Binding the strands of FlhE with a nanobody

A surface built from β-strands poses a particular chemical problem. Its backbone offers hydrogen bonds that almost any sequence could make, so a binder must both pair with that backbone and suit the side chains around it. The site considered here, on the flagellar protein FlhE from Enterobacterales, mixes valine and alanine with serine, asparagine and arginine across strands and neighboring loops. All structures and outcomes below are computed predictions, plausible but never measured.

Target sequence: MKRLMFMGLLLTLPLAVNATGGSWSADSTGATLSHKGVSVSSRTLNPPVAIPAGAVIQDVVWRYQLLNPAPAGLAVQLCSPNRCFWLDSANGQSAALQGESAAVPLTMSLHIPGKGVVYPPVRVVSQQVIVNYR

Starting nanobody: QVQLVETGGGLVQPGGSLRLSCAASGFSVGDYNMGWARQVPGKGLEWVSRIKTDGTITYQDSVKGRFTISRDNAKSTVYLQMNSLKPEDTAVYYCAKITERGGYTYILWGQGTQVTVSS

Predicted complex (target, then binder):
């Protein structure tokens, strides 16, 4: 009956975790929208360091600040190179880009439907993202 | 006036085909990067395909091998041939004129055309 005491060795080794998730953040000034019917996208918000190949976005935290209050009809989107999602507030968190590569830049896009001039222009004085990836 | 007008949308069964046309006025489509994007209800805008002035073409992974972008500079028209259509291709499709200037990207959108893939 001495062989049954060996069963306790099977379990407990912590796996060496080599593929934990990570995050990156970036900030910049944003775009200025002066006309309806045209979308304008910011300069890219780039990963500041090399991101592991194959890393994918889990969620994104964002913040932006406008110089003036948002006019009616303003749509703000956060975009990977392939797709965008609507930002429902000046700051928040969303998994809408989940599965996109985490190694690509993001942009913020401004749009107001219709035709004509936007006055005063919509100016994004600061924009920030935190990309959480796995 | 600079303008984009999409046509060719409609109702089609799964496995069917449609050809979208984007007639441009006020500019030559060969002088600008052009593209197609789609808006699925309840989701954000999704790029489908882009064609650059140098002829470089990109496609979203889910449409590669099924969709083909092309342009006819003489007619100032951009096309999207959509084959082997699936219910998930149901969306409003927009033509885009893409201008990059000073580190910013400006996109002029057309009015959009509805594509519905349903049995």

Numbering runs sequentially along each chain and follows no antibody scheme. In the starting model, the nanobody's CDR3 loop lies along a target strand, with binder Thr105 and Val-like Ile107 making backbone hydrogen bonds to target Ser41 and Ser39. Nearby, binder framework residues Leu45 and Trp47 pair with the backbone of target Cys84 and Asn82. Each round makes a change to the best design so far, the incumbent, and is judged against it.

Round 1 makes I107V in CDR3, where the isoleucine pairs with the backbone of target Ser39. The change is computed to be favorable, and this design becomes the incumbent. Val107 keeps the pairing. Elsewhere, binder Arg50 gains a hydrogen bond to target Asn82 and binder Leu108 settles against target Val38, while binder Glu46 loses contact with target Arg83. Valine retains the β-branching that suits a strand but is one carbon smaller, which may let the loop seat more comfortably.

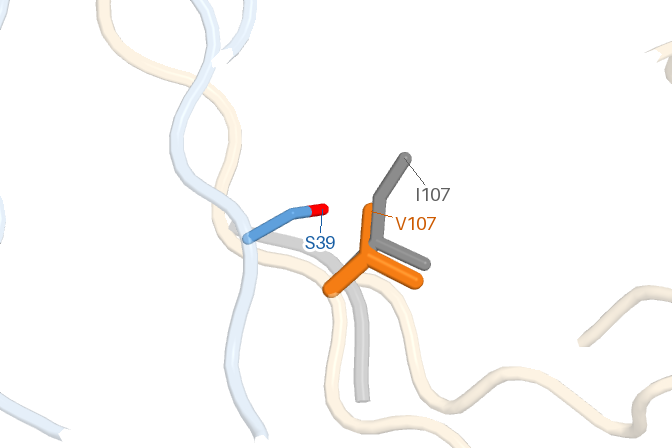
I107V beside target Ser39, with the old side chain in gray, the new one in orange and the target in blue. Dashes in these pictures mark polar contacts in a single prediction; the discussion ignores those that don't recur across predictions.

Round 2 tries Y106F, removing the hydroxyl from a CDR3 tyrosine that rests on target Val38 and Val40. The result is a far poorer predicted binder, and Tyr106 stays. The variant cannot be placed on the target with confidence. The hydroxyl may help position the loop, but the tyrosine's modelled contacts do not explain so large an effect.

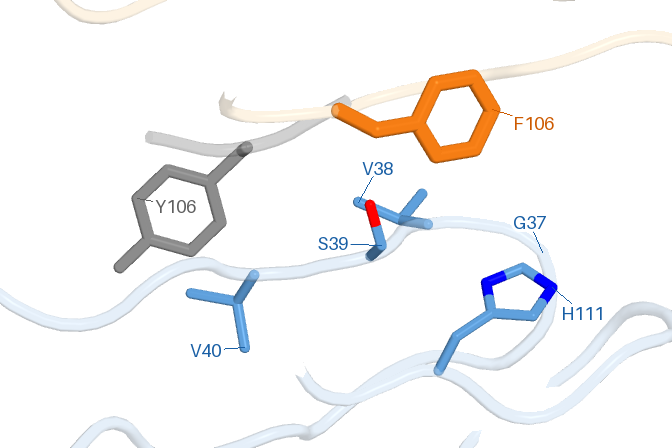
Y106F laid onto the incumbent's pose, near target Val38, Val40 and His111.

Round 3 moves to CDR2 with R50Y. The arginine hydrogen-bonds to target Asn82 and to the backbone of target Pro81. This change is computed to be strongly unfavorable and is dropped. No reliable bound arrangement emerges. A rigid ring with a single hydroxyl probably cannot reproduce the way arginine's flexible chain delivers hydrogen-bond donors to this target loop.

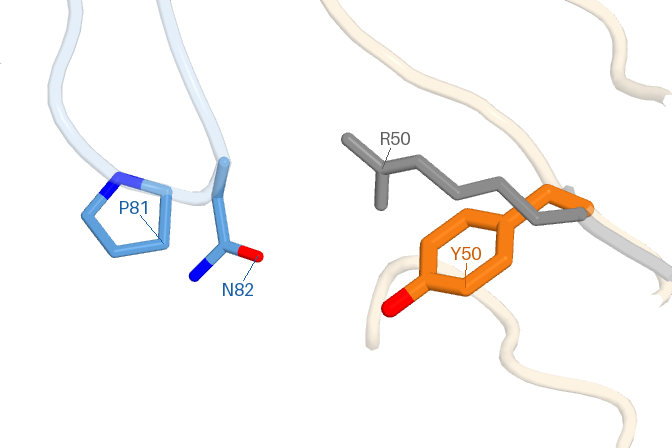
R50Y with target Pro81 and Asn82.

In round 4, R50N puts a short amide in place of the same arginine that reaches target Pro81 and Asn82. The variant is a much poorer predicted binder, so Arg50 remains. Again the model finds no dependable placement. Asparagine can donate hydrogen bonds, as can tyrosine, which suggests that the position also needs arginine's reach, its positive charge or both.

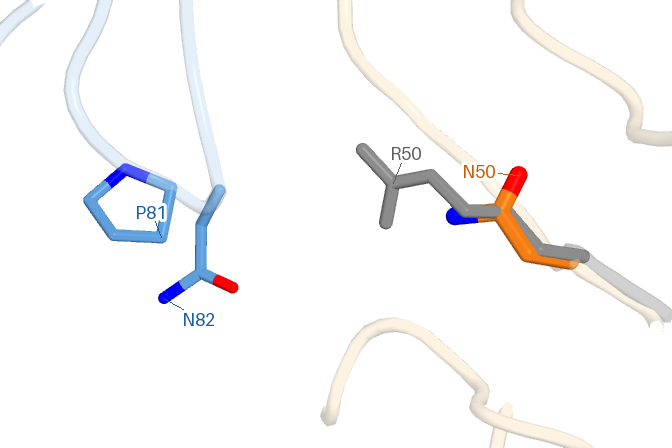
R50N with target Pro81 and Asn82.

Round 5, V107M, lengthens the binder residue whose backbone pairs with target Ser39. It is computed to be highly unfavorable, and the valine is kept. Met107 preserves the pairing and adds contact with Ser39, but binder Leu45 no longer rests on target Cys84, nor binder Leu108 on target Val38. The longer, unbranched chain may gain its local contact by disturbing the wider fit.

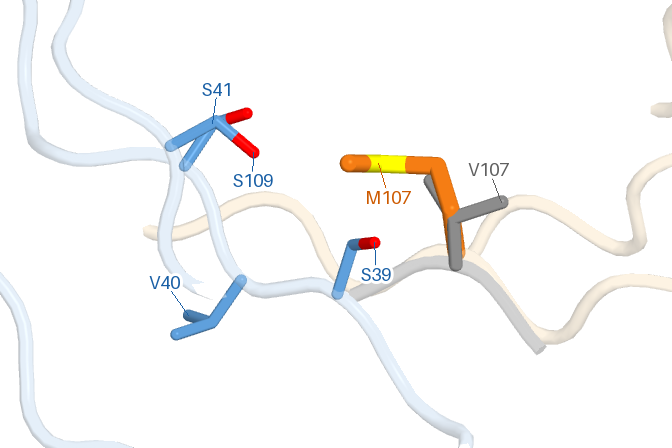
V107M among target Ser39, Val40, Ser41 and Ser109.

Round 6 tests Y106Q, exchanging the ring that covers target Val38 and Val40 for a flexible amide. This makes a far poorer predicted binder and is not carried forward. Gln106 still touches both valines, and binder Gly103 gains a backbone hydrogen bond with target Arg43. However, hydrogen bonds from binder Leu45 to target Gln77 and from binder Arg50 to target Asn82 disappear, as does the packing of binder Tyr104 against target Arg43. A polar amide is probably a poor cover for valines, although the phenylalanine result shows that a nonpolar ring is not sufficient either.

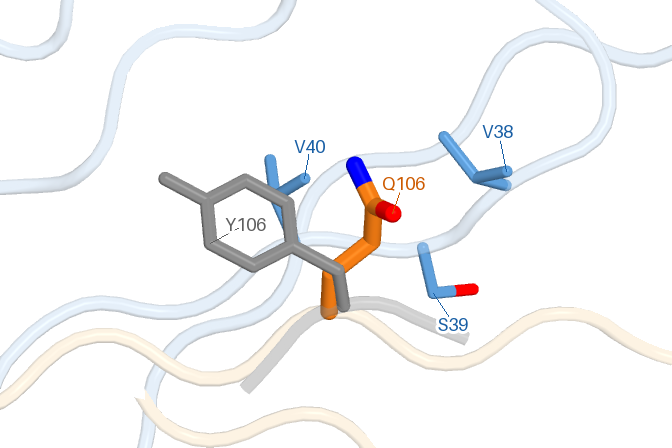
Y106Q beside target Val38, Ser39 and Val40.

Round 7 makes Y104G. This CDR3 tyrosine lies across target Ala31, Ser42 and Arg43 and hydrogen-bonds to the arginine. The change is computed to be very unfavorable, leaving the incumbent in place. The model gives no trustworthy complex. Glycine removes the whole packing surface and frees the backbone, and either effect could unsettle the loop.

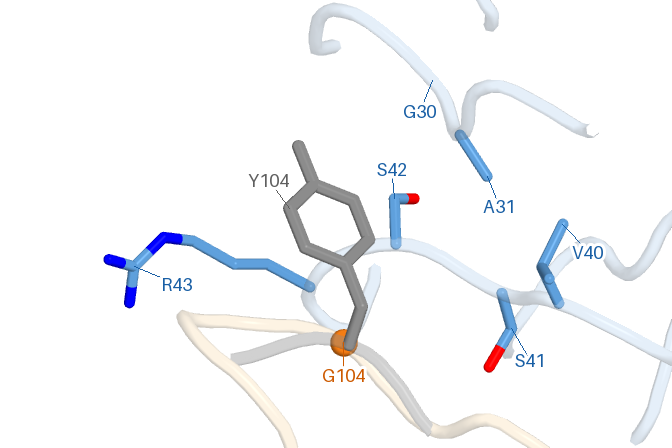
Y104G with target Ala31, Ser42, Arg43 and their neighbors.

In round 8, V107E introduces a carboxylate where the valine pairs with target Ser39. A much poorer predicted binder results, and Val107 is retained. The variant's position on the target is uncertain. Glutamate is long and lacks β-branching, like methionine, and its charge would probably be costly to shield from water.

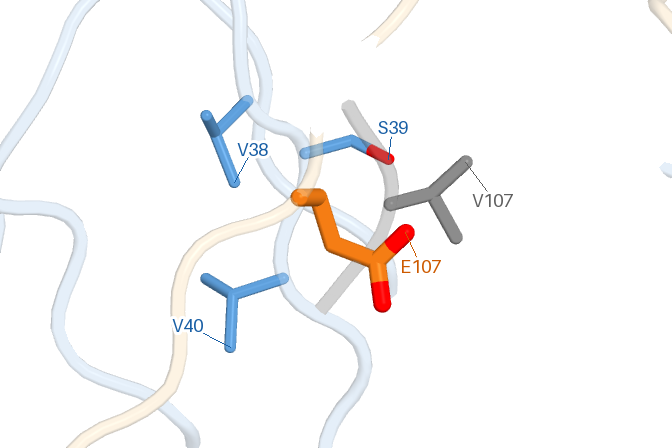
V107E laid onto the incumbent's pose, beside target Val38, Ser39 and Val40.

Round 9 tries Y104M, replacing the ring that spans target Ala31, Ser42 and Arg43 with a flexible nonpolar chain. The change is computed to be roughly neutral, so the incumbent stands. Met104 touches Ala31 and Ser42 but not Arg43, and hydrogen bonds from binder Gly102 to target Arg43 and from binder Arg50 to target Asn82 are lost. Set beside glycine, this suggests that nonpolar bulk matters more here than tyrosine's hydrogen bond.

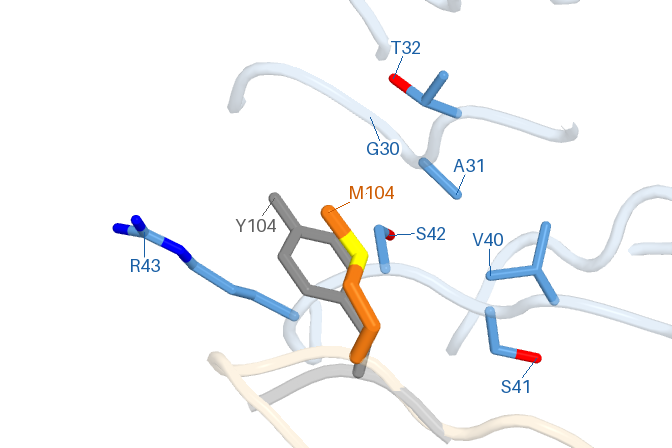
Y104M with target Ala31, Ser42, Arg43 and surrounding residues.

Round 10, T105N, alters the CDR3 threonine that pairs with the backbone of target Ser41. The variant is a far poorer predicted binder and is set aside. Asn105 keeps the pairing, while binder Arg50 loses its hydrogen bond to target Asn82. That loss was tolerated in round 9, so the contacts do not explain the result. One possibility is that asparagine is less suited to an extended strand.

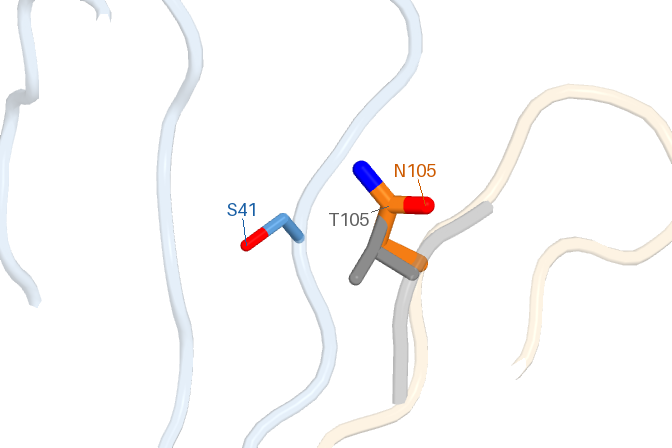
T105N opposite target Ser41.

Round 11 makes G103H at a CDR3 glycine that only grazes target Ser42 and Arg43. As a predicted binder the variant is about level with the incumbent, and it is not adopted. His103 lies against target Arg43 and pairs with its backbone, but binder Gly102 loses its hydrogen bond to that arginine and binder Tyr104 its packing there. Binder Leu108 also leaves target Val38. The new contacts seem to replace old ones with no net benefit.

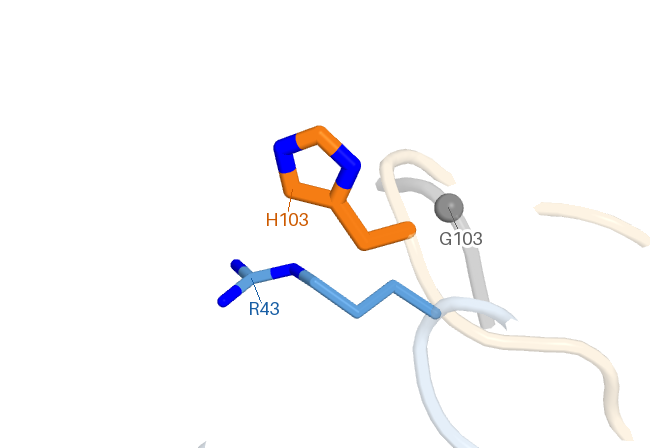
G103H next to target Arg43.

In round 12, V107Y places a large ring on the residue paired with target Ser39. This is computed to be strongly unfavorable, and valine stays. No convincing bound structure is found. With methionine and glutamate also faring badly, and isoleucine behind valine, the likely requirement is a compact side chain.

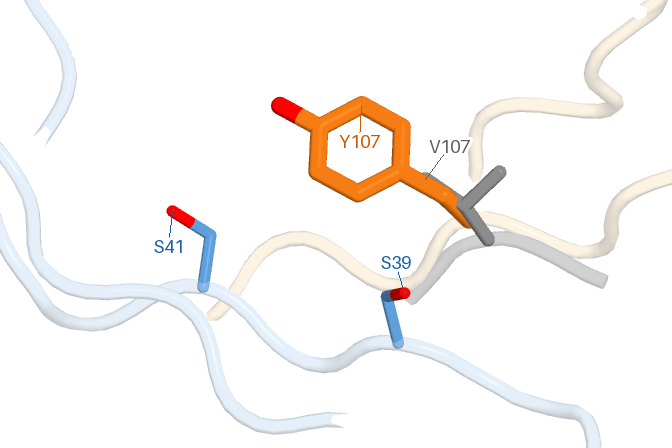
V107Y near target Ser39 and Ser41.

Round 13 tests Y106H, offering a smaller, more polar ring where tyrosine meets target Val38 and Val40. The design is a much poorer predicted binder and is discarded. His106 reaches only Val40. Binder Trp109 gains contact with target Ser39, but binder Leu45 loses its packing against target Cys84. Taken together, the replacements suggest that this position needs both tyrosine's full ring and its hydroxyl.

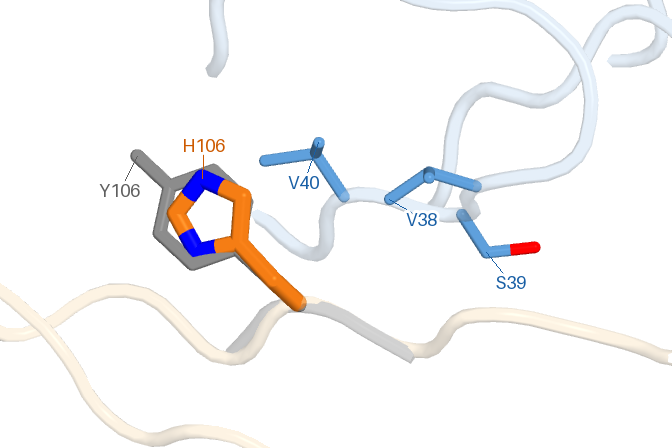
Y106H beside target Val38, Ser39 and Val40.

Round 14, T105S, trims a methyl group from the threonine paired with target Ser41. The computed effect is about neutral, and Thr105 is kept. Ser105 maintains the backbone pairing, although binder Leu108 loses contact with target Val38. The methyl appears dispensable, and the contrast with asparagine points to a preference for a small hydroxyl-bearing residue.

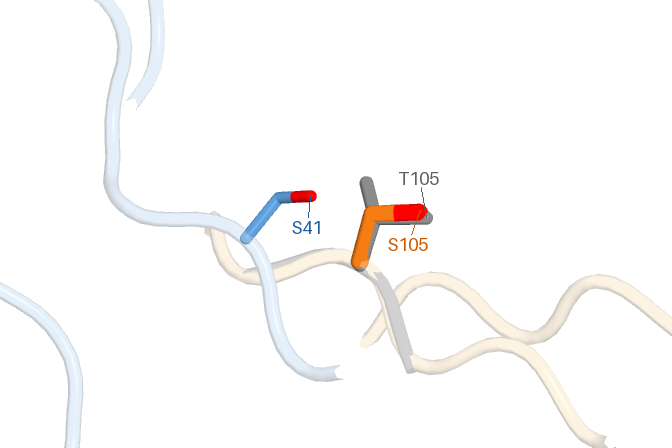
T105S opposite target Ser41.

Round 15 makes Y104F, removing the hydroxyl from the tyrosine that lies on target Ala31, Ser42 and Arg43 and hydrogen-bonds to Arg43. The variant is a better predicted binder and becomes the incumbent. Phe104 keeps the same packing partners without the hydrogen bond. In agreement with glycine and methionine, nonpolar coverage seems to be what counts, and the hydroxyl may have cost more in lost hydration than it returned.

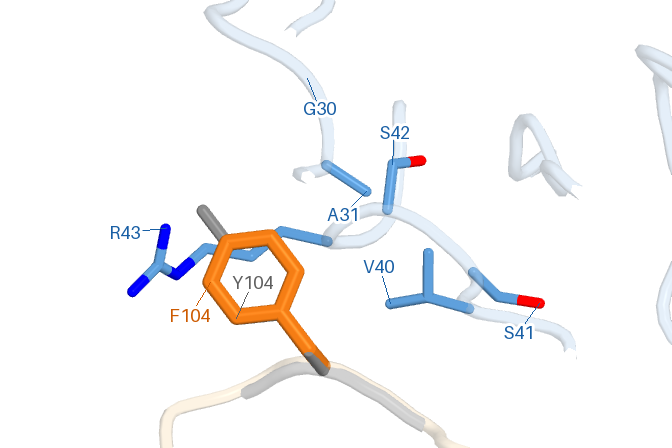
Y104F with target Ala31, Ser42, Arg43 and their neighbors.

The best design overall carries Y104F/I107V. It is a better predicted binder than the starting nanobody, and its interface is modelled with confidence.

Final nanobody: QVQLVETGGGLVQPGGSLRLSCAASGFSVGDYNMGWARQVPGKGLEWVSRIKTDGTITYQDSVKGRFTISRDNAKSTVYLQMNSLKPEDTAVYYCAKITERGGFTYVLWGQGTQVTVSS

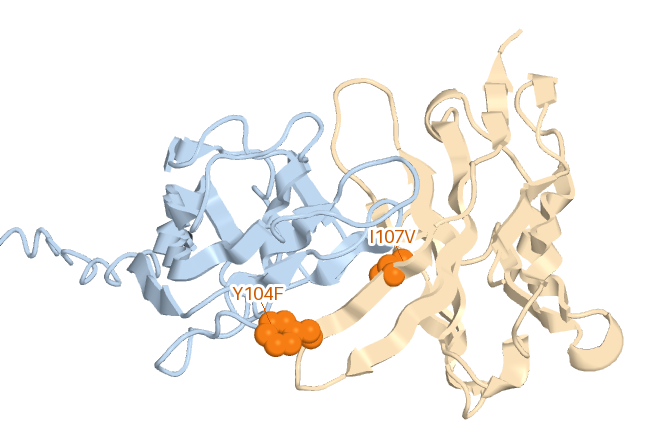
The whole final complex, with the target in pale blue, the binder in pale orange and the Y104F/I107V side chains as orange spheres.

The predictions favor a binder whose CDR3 pairs with the backbone of target Ser39 and Ser41 through small residues: valine at binder position 107 and threonine or serine at 105. Alternating with these, they favor large side chains that cover the target surface. Position 104 does best with phenylalanine over target Ala31, Ser42 and Arg43, while position 106 calls for tyrosine over target Val38 and Val40, so removing a hydroxyl has opposite effects just two residues apart. Binder Arg50 is preferred for reaching target Pro81 and Asn82. Framework residues Leu45, Trp47 and Trp109 complete the modelled interface, though none was varied, and binder position 103 tolerates histidine without gain.

The predictions argue against long, charged or aromatic side chains at binder position 107, asparagine at 105, glycine at 104, and every replacement tried for Tyr106 or Arg50. They favor preserving the fit along the whole strand over adding a local contact.